# Shaping a nanobody against a Kaiserbacteria glycosyl transferase

The target is a family 2/family 8 glycosyl transferase from Candidatus Kaiserbacteria, possibly just one domain of it.

Target sequence: MEQNTSITFSFIVRAYNAKKTLGRAIESALSQDFDGPYEVIVVDDGSTDGTAEVLSSFTDERISLIQQENKGLIGASQTGLEAARGVVIMLLDADDESFSHTIRTVMPKFADSSIDYVYGDYHEEFEGTTKLVKASDVFKVPAGGIAWRREKLRVAGGFVGDTIFPEYELLLRMWGSWRGTYIAESLFLYHRDVSSITGDRKLVERAIEIICAKFPERAEQVNLIRSYDPLAT

Starting nanobody, numbered sequentially: QVQLVESGGGLVQAGGSLRLSCAASGITFRIFYMAWYRQDPGKQRALVARIYVRGYIDYDDSVKGRFTISRDNAKNTVHLQMNSLKPEDTAVYYCNAVDSSTPESYWGQGTQVTVSS

Here is the predicted structure of the unmutated complex.
């Protein structure tokens, strides 16, 4: 009898000084209503607050931990991608949550071999208030709301550059070559916090300027990114 | 109609113990994150302890080793065992439930805990 060890889906959890929130993120990733094999790769990106010790509370064999010196969101994303074995991957920030339906909602779309990525709606939590955000365009969806065909990411060279928005850099780099599809379902809960990386307006503005300068030929998409305000209430 | 009903609060001397209980109805209890929050006068509610669907538990640092959260999915209850109580533990304690499949949150009416010196 052949033992099935093929992984169909990988969560890549990017963690930096996330002791207070990582347990919630992992718990949500493990709580999928999905029968196929999947994995949760936690990339501890040089934390100094005891973030990695949170994993001692979990005995689930689907979890793997990678500890590294701090390389930022791009470096953590790339480390996770290089370790991922899933046909499909999704990023999950250590301060966010997946939903129990997330994997079973996105996976069927990838049965169409022409689909390279999937994006959907999300819930946003800010100061105790939660709202549904309908995706209007993939360039307005946080990283946790996008699922990717892993093979396509690897062939494209993965997450590169010097930005806090590796998903948008990748989409711009591959624009015209990749095909995406929208799902009218909420795929994750985004916990917005003014102290997070996206809570720093100068950092966000600089990251957007760097991306837009790299892809001047993508003017329409660049304008969508420039109009994105991750700090809006 | 979702209802969360707290019980077990009251007056206790420092060093004593209390056991808070929260009975839930109108939800599919086993898929909810359950928590206890506290509210001090003039402040926002703060997390004391949360127990997740798969049994992960998150405690505020100030109560670690003294408080224990537990859940009974058969009885639809969550409990907070509060040991070695201090006067600074005095607050209104609220039961909180969050749906793990949608981010809907529900609150009880609160129960007063008063710890005298």
């Amino acid at each position: 009898m052949e033992q099935n060890t093929s992984i169909t889906f990988s969560f890549i959890v990017r963690a930096y000084n996330a002791k207070k929130t990582l347990g919630r993120a992992i718990e949500s990733a493990l709580s999928q209503d999905f029968d196929g094999p999947y994995e949760v790769i936690v990339v501890d990106d040089g934390s100094t607050d005891g973030t990695a010790e949170v994993l001692s509370s979990f005995t689930d064999e689907r979890i793997s931990l990678i500890q590294q010196e701090n390389k930022g969101l791009i470096g953590a994303s790339q480390t996770g991608l290089e370790a991922a074995r899933g046909v499909v991957i999704m990023l999950l920030d250590a301060d966010d949550e997946s939903f129990s339906h997330t994997i079973r909602t996105v996976m069927p779309k990838f049965a169409d071999s022409s689909i390279d990525y999937v994006y959907g709606d999300y819930h946003e939590e800010f100061e105790g208030t939660t709202k549904l955000v309908k995706a209007s365009d993939v360039f307005k969806v946080p990283a946790g709301g996008i699922a990717w065909r892993r093979e396509k990411l690897r062939v494209a060279g993965g997450f590169v550059g010097d930005t806090i928005f590796p998903e948008y850099e990748l989409l711009l780099r591959m624009w015209g070559s990749w095909r995406g599809t929208y799902i009218a379902e909420s795929l994750f809960l985004y916990h917005r916090d003014v102290s997070s990386i996206t809570g720093d307006r100068k950092l966000v503005e600089r990251a957007i300027e760097i991306i837009c300068a790299k892809f001047p030929e993508r003017a329409e998409q660049v304008n969508l990114i420039r109009s994105y305000d991750p700090l809006a209430t | 109609q979702v209802q969360l009903v707290e019980s077990g609060g009251g007056l206790v001397q420092a060093g004593g113990s209390l056991r808070l209980s929260c009975a839930a109805s109108g939800i599919t209890f086993r898929i909810f994150y359950m928590a206890w929050y506290r509210q001090d006068p003039g402040k926002q509610r703060a997390l004391v302890a949360r127990i997740y669907v798969r049994g992960y538990i998150d405690y505020d640092d100030s109560v670690k080793g003294r408080f224990t959260i537990s859940r009974d999915n058969a009885k639809n209850t969550v409990h907070l065992q509060m040991n070695s109580l201090k006067p600074e533990d005095t607050a209104v304690y609220y039961c909180n439930a969050v749906d793990s499949s949608t981010p809907e949150s529900y609150w009880g009416q609160g129960t007063q805990v008063t710890v005298s010196s």

All structures and binding effects here come from computation, not experiment.

## CDR2 and its neighbours

V53I enlarges the binder's Val53, whose backbone hydrogen-bonds to the target's Glu27. Is this variant a stronger binder than the starting design?

Prediction: no, about equivalent. Ile53 keeps the bond and adds contact with the target's Ser31, apparently too little to matter. Valine stays.

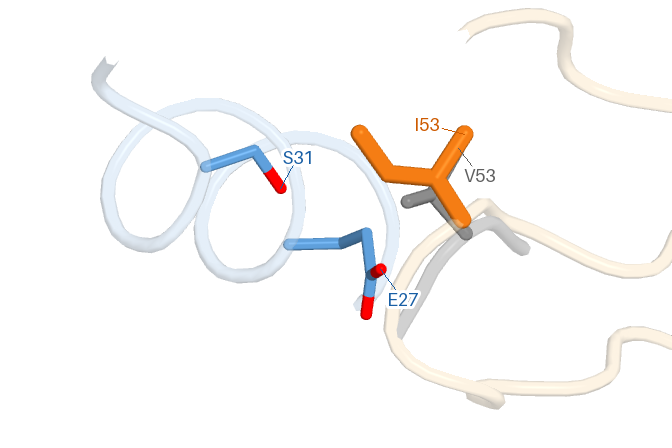
V53I beside the target's Glu27 and Ser31, with the old side chain gray, the new one orange and target residues blue. Only one of the repeated predictions is pictured each time, with dashes for its possible hydrogen bonds; a bond that most other predictions lack is treated as absent in the text.

Y33N+D58Q+T102F changes one residue in each binding loop. Tyr33 grazes the target's Ser28 and Glu97, Asp58 its Lys20, and Thr102 its Phe99. Help, hindrance or neither?

Prediction: a hindrance. Gln58 hydrogen-bonds to the target's Lys20 backbone, but Asn33 has no steady contact, Phe102 hardly engages, and Val53 loses its bond. No single substitution can be blamed.

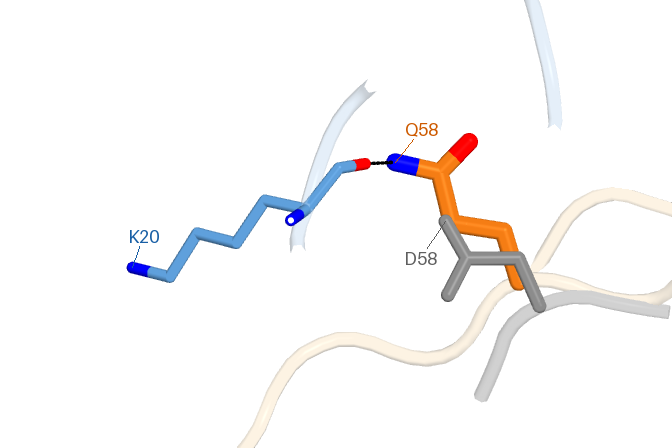
D58Q beside the target's Lys20.

Y56F removes the hydroxyl from CDR2's Tyr56, which rests against the target's Gly23, Val54, Ser57 and Phe58. What does it do to affinity?

Prediction: it lowers it. Phe56 keeps all those contacts except Val54, so the hydroxyl may help seat the ring.

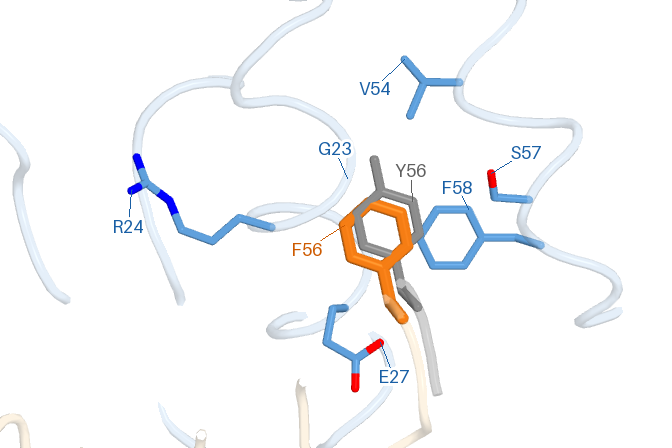
Y56F among the target's Gly23, Val54, Ser57 and Phe58.

## CDR3 and the Thr130 patch

P103M replaces CDR3's Pro103, which lies against the target's Phe99, His123, Thr130 and Leu189. Does it give better affinity than the best design so far, still the starting one?

Prediction: no, far poorer. No reliable bound arrangement emerges. Despite the partly hydrophobic surroundings, methionine may be too long to fit.

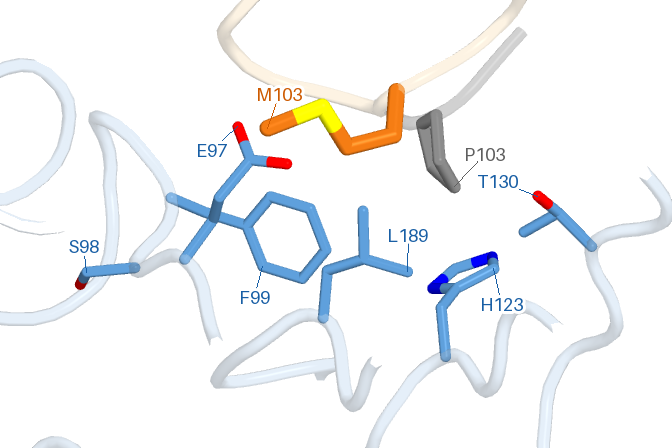
P103M near the target's Phe99, His123, Thr130 and Leu189.

P103G removes that same proline ring, leaving no side chain against the patch. Does it compromise recognition?

Prediction: no, recognition improves, and Gly103 is kept. Its backbone hydrogen-bonds to the target's Thr130, while the binder's Thr102 meets His123 and its Arg54 bonds to the Leu30 backbone. Glycine's small size and flexibility probably let the loop settle differently.

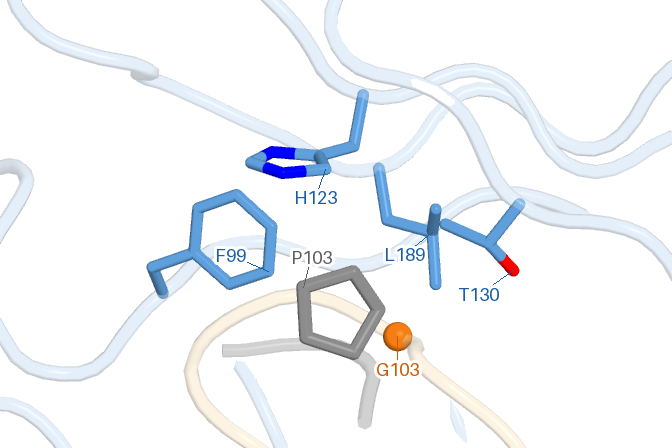
P103G near the target's Phe99, His123, Thr130 and Leu189.

## The Glu27 helix and the Phe99 loop

Y56L+S101F changes Tyr56, now against the target's Gly23, Ser57 and Phe58, and CDR3's Ser101, which brushes its Phe99 and His101. Is this a stronger binder than the best design so far?

Prediction: no, much weaker. The complex becomes uncertain. Losing the flat tyrosine ring or crowding CDR3 could each be responsible.

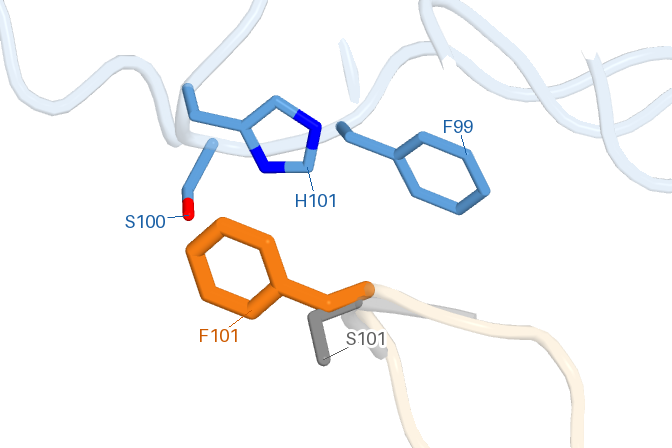
S101F overlaid on the earlier design's pose, by the target's Phe99, Ser100 and His101.

Y52F takes the hydroxyl off CDR2's Tyr52, which leans on the target's Arg24 and Glu27. What is the verdict for binding?

Prediction: a help, and Phe52 is carried forward. It touches the same two residues, so contacts don't explain the gain. Perhaps the hydroxyl was being shielded from water without a good partner.

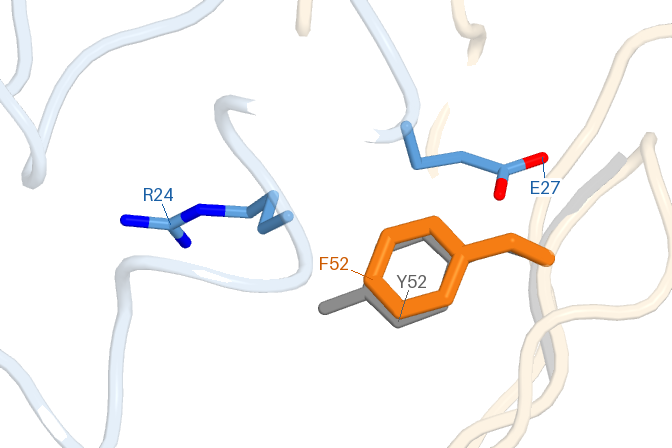
Y52F against the target's Arg24 and Glu27.

F32L+S100K alters CDR1's Phe32, which has no steady target contact, and CDR3's Ser100, which skims the target's Phe99. How does affinity respond?

Prediction: it falls sharply. Lys100 reaches the target's Ser31 and Ser100, Leu32 grazes its Glu97, and salt bridges form elsewhere. However, the binder's Tyr33 lets go of Glu97, and Arg54 loses its backbone bond to Glu27. Extra polar contacts need not mean a better fit.

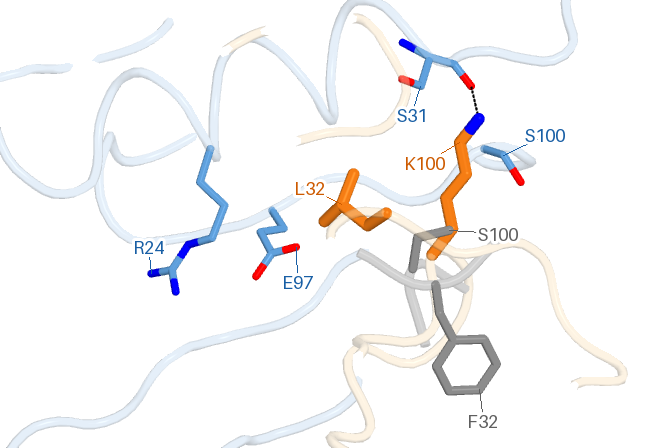
F32L+S100K near the target's Arg24, Ser31, Glu97 and Ser100.

V53I+S100F enlarges the binder's Val53 and Ser100, which only lightly touch the target's Glu27 and Phe99, respectively. Does the pair give better affinity?

Prediction: yes, and both substitutions are kept. Phe100 nestles against the target's Ser28, Ser31, Phe99 and Ser100, with a backbone-to-backbone hydrogen bond to the last. The binder's Phe32 now meets Arg24 and Glu27, though Tyr33 leaves Glu97. Since V53I alone was neutral earlier, the new ring probably supplies most of the gain.

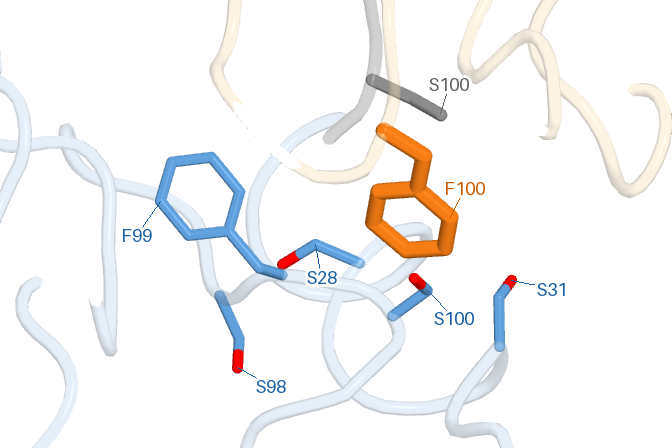
S100F among the target's Ser28, Ser31, Phe99 and Ser100.

F29S+F100R replaces that ring, with its hold on the target's helix and loop, along with CDR1's Phe29, which makes no steady target contact. Is recognition compromised?

Prediction: yes, severely. Arg100 forms a salt bridge with the target's Glu97 but abandons Ser28, Ser31 and the backbone bond. The binder's Phe32 and Thr102 also lose contacts. Charge seems a poor trade for the ring's fit, although Ser29 might also unsettle CDR1.

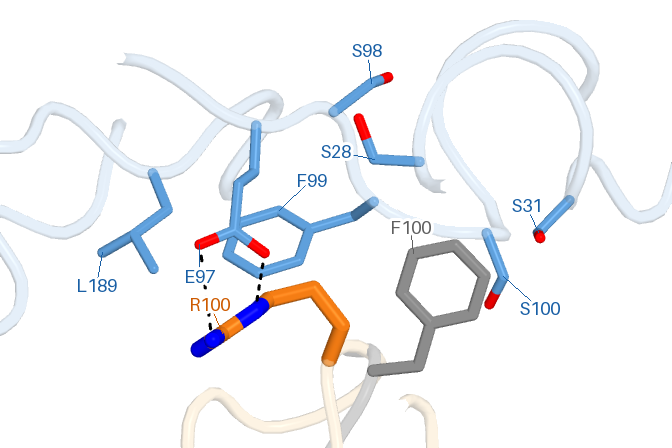
F100R near the target's Ser31, Glu97, Phe99 and Leu189.

F52N+Y56I removes two CDR2 rings. Phe52 covers the target's Arg24 and Glu27, while Tyr56 spans Gly23, Glu27, Val54, Ser57 and Phe58 and bonds to Glu27 through its backbone. Is the variant a stronger binder?

Prediction: no, far weaker. It finds no dependable docking position, plausibly because smaller side chains cannot cover these helices as the rings do.

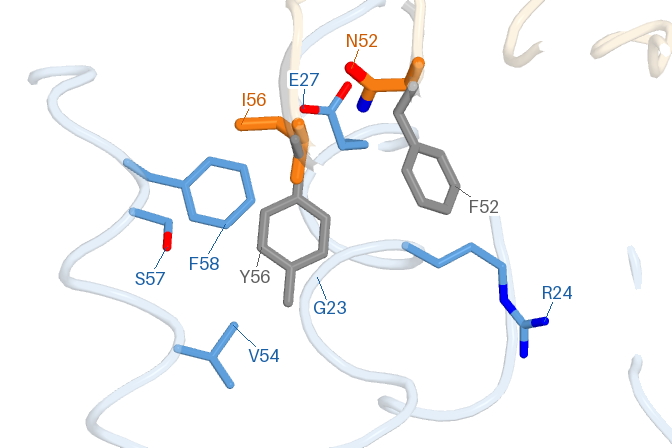
F52N+Y56I overlaid on the earlier design's pose, by the target's Arg24, Glu27, Ser57 and Phe58.

## CDR3 from Val98 to Gly103

G103D puts a carboxylate on the binder's Gly103, now in light contact with the target's Phe99, Thr130 and Leu189. Does it help, hinder or neither?

Prediction: it hinders badly, leaving no trustworthy complex. Aspartate restricts the backbone and brings charge to a partly nonpolar patch. As with methionine, room may also be short.

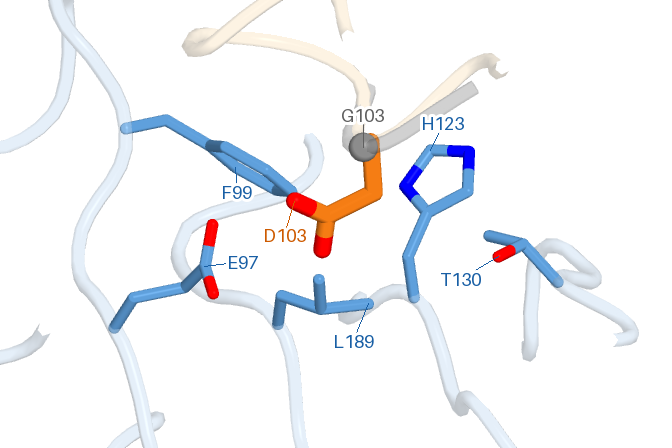
G103D overlaid on the earlier design's pose, by the target's Phe99, Thr130 and Leu189.

V98G+F100K+T102N rewrites three CDR3 residues. Val98 has no steady target contact, Phe100 sits between the target's Ser28, Ser31, Phe99 and Ser100, and Thr102 touches its His123. What happens to affinity?

Prediction: it drops steeply, and the binder's placement becomes uncertain. Lys100 is a natural suspect, since both earlier variants with a positive charge there fared badly, but this step cannot isolate it.

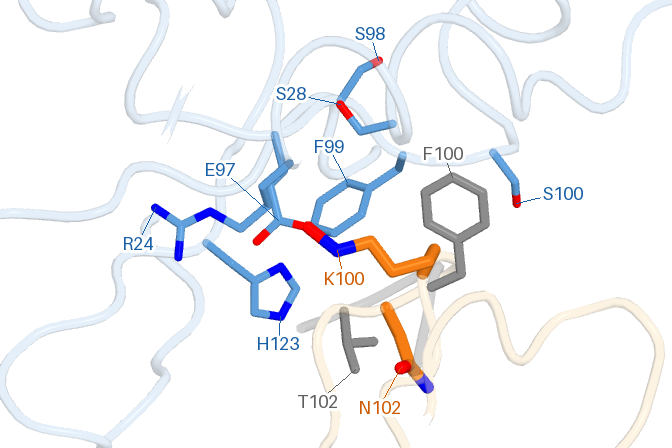
F100K+T102N near the target's Ser28, Phe99, Ser100 and His123.

## CDR1 and the surrounding contacts

F32D makes the binder's Phe32 acidic where it now rests on the target's Arg24, Glu27, Ser28 and Glu97. Does it improve affinity over the best design so far?

Prediction: no, affinity is far poorer. No convincing complex forms. Aspartate gives up nonpolar surface and is probably repelled by the two glutamates, despite the nearby arginine.

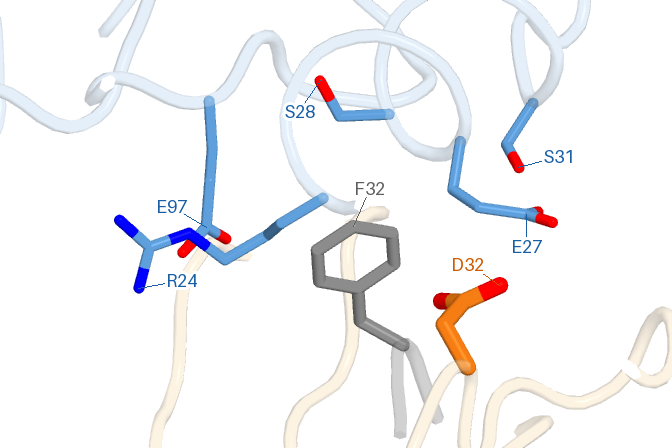
F32D among the target's Arg24, Glu27, Ser28 and Glu97.

F32A+I53V+Y56M trims Phe32 from that same patch, shortens Ile53 where it brushes the target's Glu27 and Ser31, and replaces Tyr56 across its Gly23 and Phe58 site. Does recognition suffer?

Prediction: yes, greatly, with no clear binding mode. Valine served about as well at position 53 earlier, so the two lost rings are likelier causes.

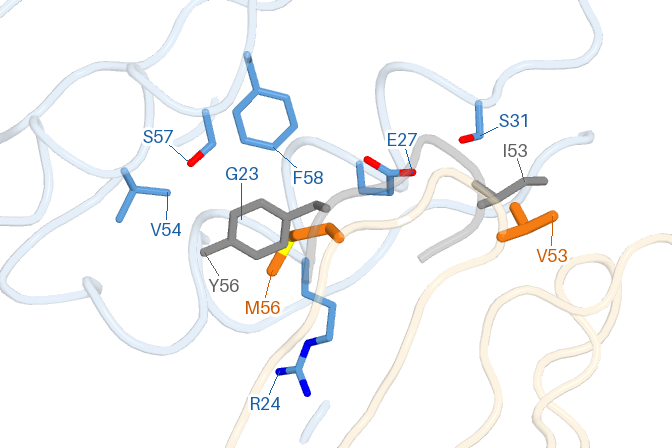
I53V+Y56M near the target's Gly23, Glu27, Ser31 and Phe58.

F32I+R54F changes Phe32, on the target's Arg24 and Glu27 helix, and CDR2's Arg54. That arginine lies along the target's Glu27, Leu30 and Ser31, bonds to Glu27 through its backbone, and pairs with Asp60 despite the like-charged Arg62 nearby. Is this a stronger binder?

Prediction: no, much weaker. The binder has no credible resting place. Phenylalanine cannot make the salt bridge, a plausible cause, though the branched Ile32 may also fit poorly.

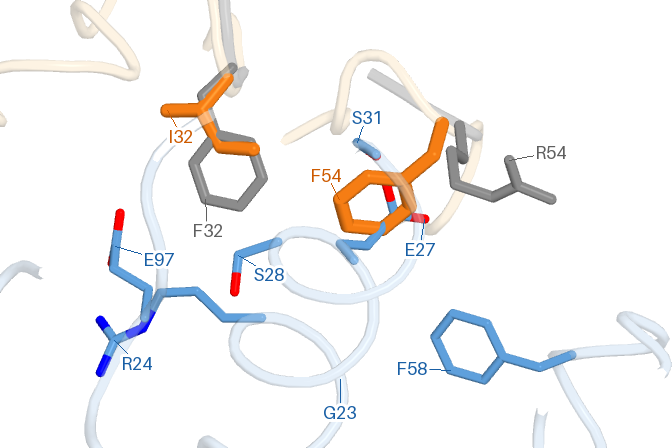
F32I+R54F overlaid on the earlier design's pose, by the target's Arg24, Glu27, Ser31 and Glu97.

F32L+V98G+T102N combines previously tried substitutions. Phe32 contacts the target's Arg24, Glu27, Ser28 and Glu97, Val98 has no steady partner, and Thr102 touches its His123. Help, hindrance or neither?

Prediction: a help, and all three are kept. Leu32 lies against Glu27 and Ser28, Asn102 retains His123, and Gly98 stays out of steady contact. The binder's Gly55 gains a backbone hydrogen bond to Glu27. None earns the credit alone, but each previously fared badly alongside Lys100, which strengthens the case against that lysine.

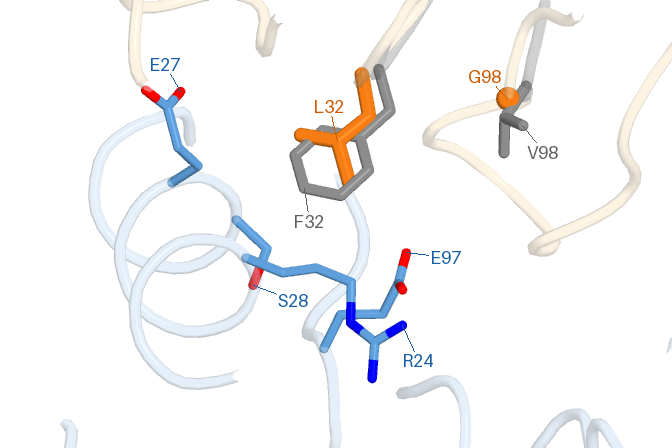
F32L+V98G near the target's Arg24, Glu27, Ser28 and Glu97.

## The interface as a whole

That step gives the best design overall, carrying F32L+Y52F+V53I+V98G+S100F+T102N+P103G. It has a confidently modelled interface and is predicted to bind far better than the start.

Final sequence: QVQLVESGGGLVQAGGSLRLSCAASGITFRILYMAWYRQDPGKQRALVARIFIRGYIDYDDSVKGRFTISRDNAKNTVHLQMNSLKPEDTAVYYCNAGDFSNGESYWGQGTQVTVSS

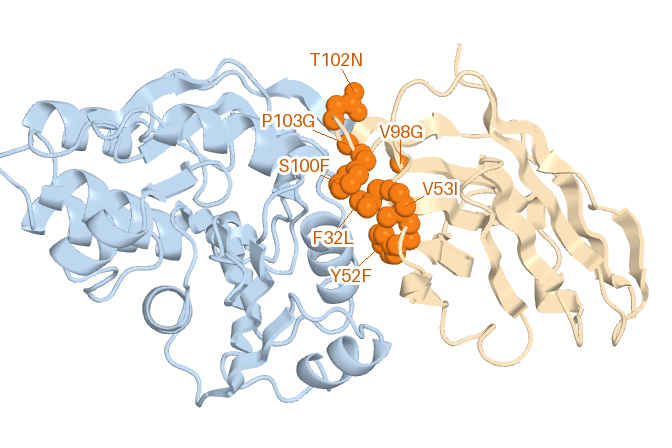
The final complex, with the target pale blue, the binder pale orange and side chains that differ from the start as orange spheres.

The predictions favor a binder built around the target's Glu27, which accepts backbone hydrogen bonds from binder residues 54 to 56. Around it, they favor phenylalanine at 52 and tyrosine at 56, each preferred over the other ring, and a sizeable hydrophobe such as leucine at 32. The binder's Arg54 and Arg30 add modelled salt bridges to the target's Asp60 and Asp33, though neither is tested alone.

In CDR3, they favor phenylalanine at 100, between the target's helix and its Phe99 loop, and glycine at 103, with its backbone against the target's Thr130.

They argue against aspartate at 32 and methionine or aspartate at 103. On the less direct evidence of combined substitutions, also avoid positive charge at 100 and nonaromatic residues at 52 or 56.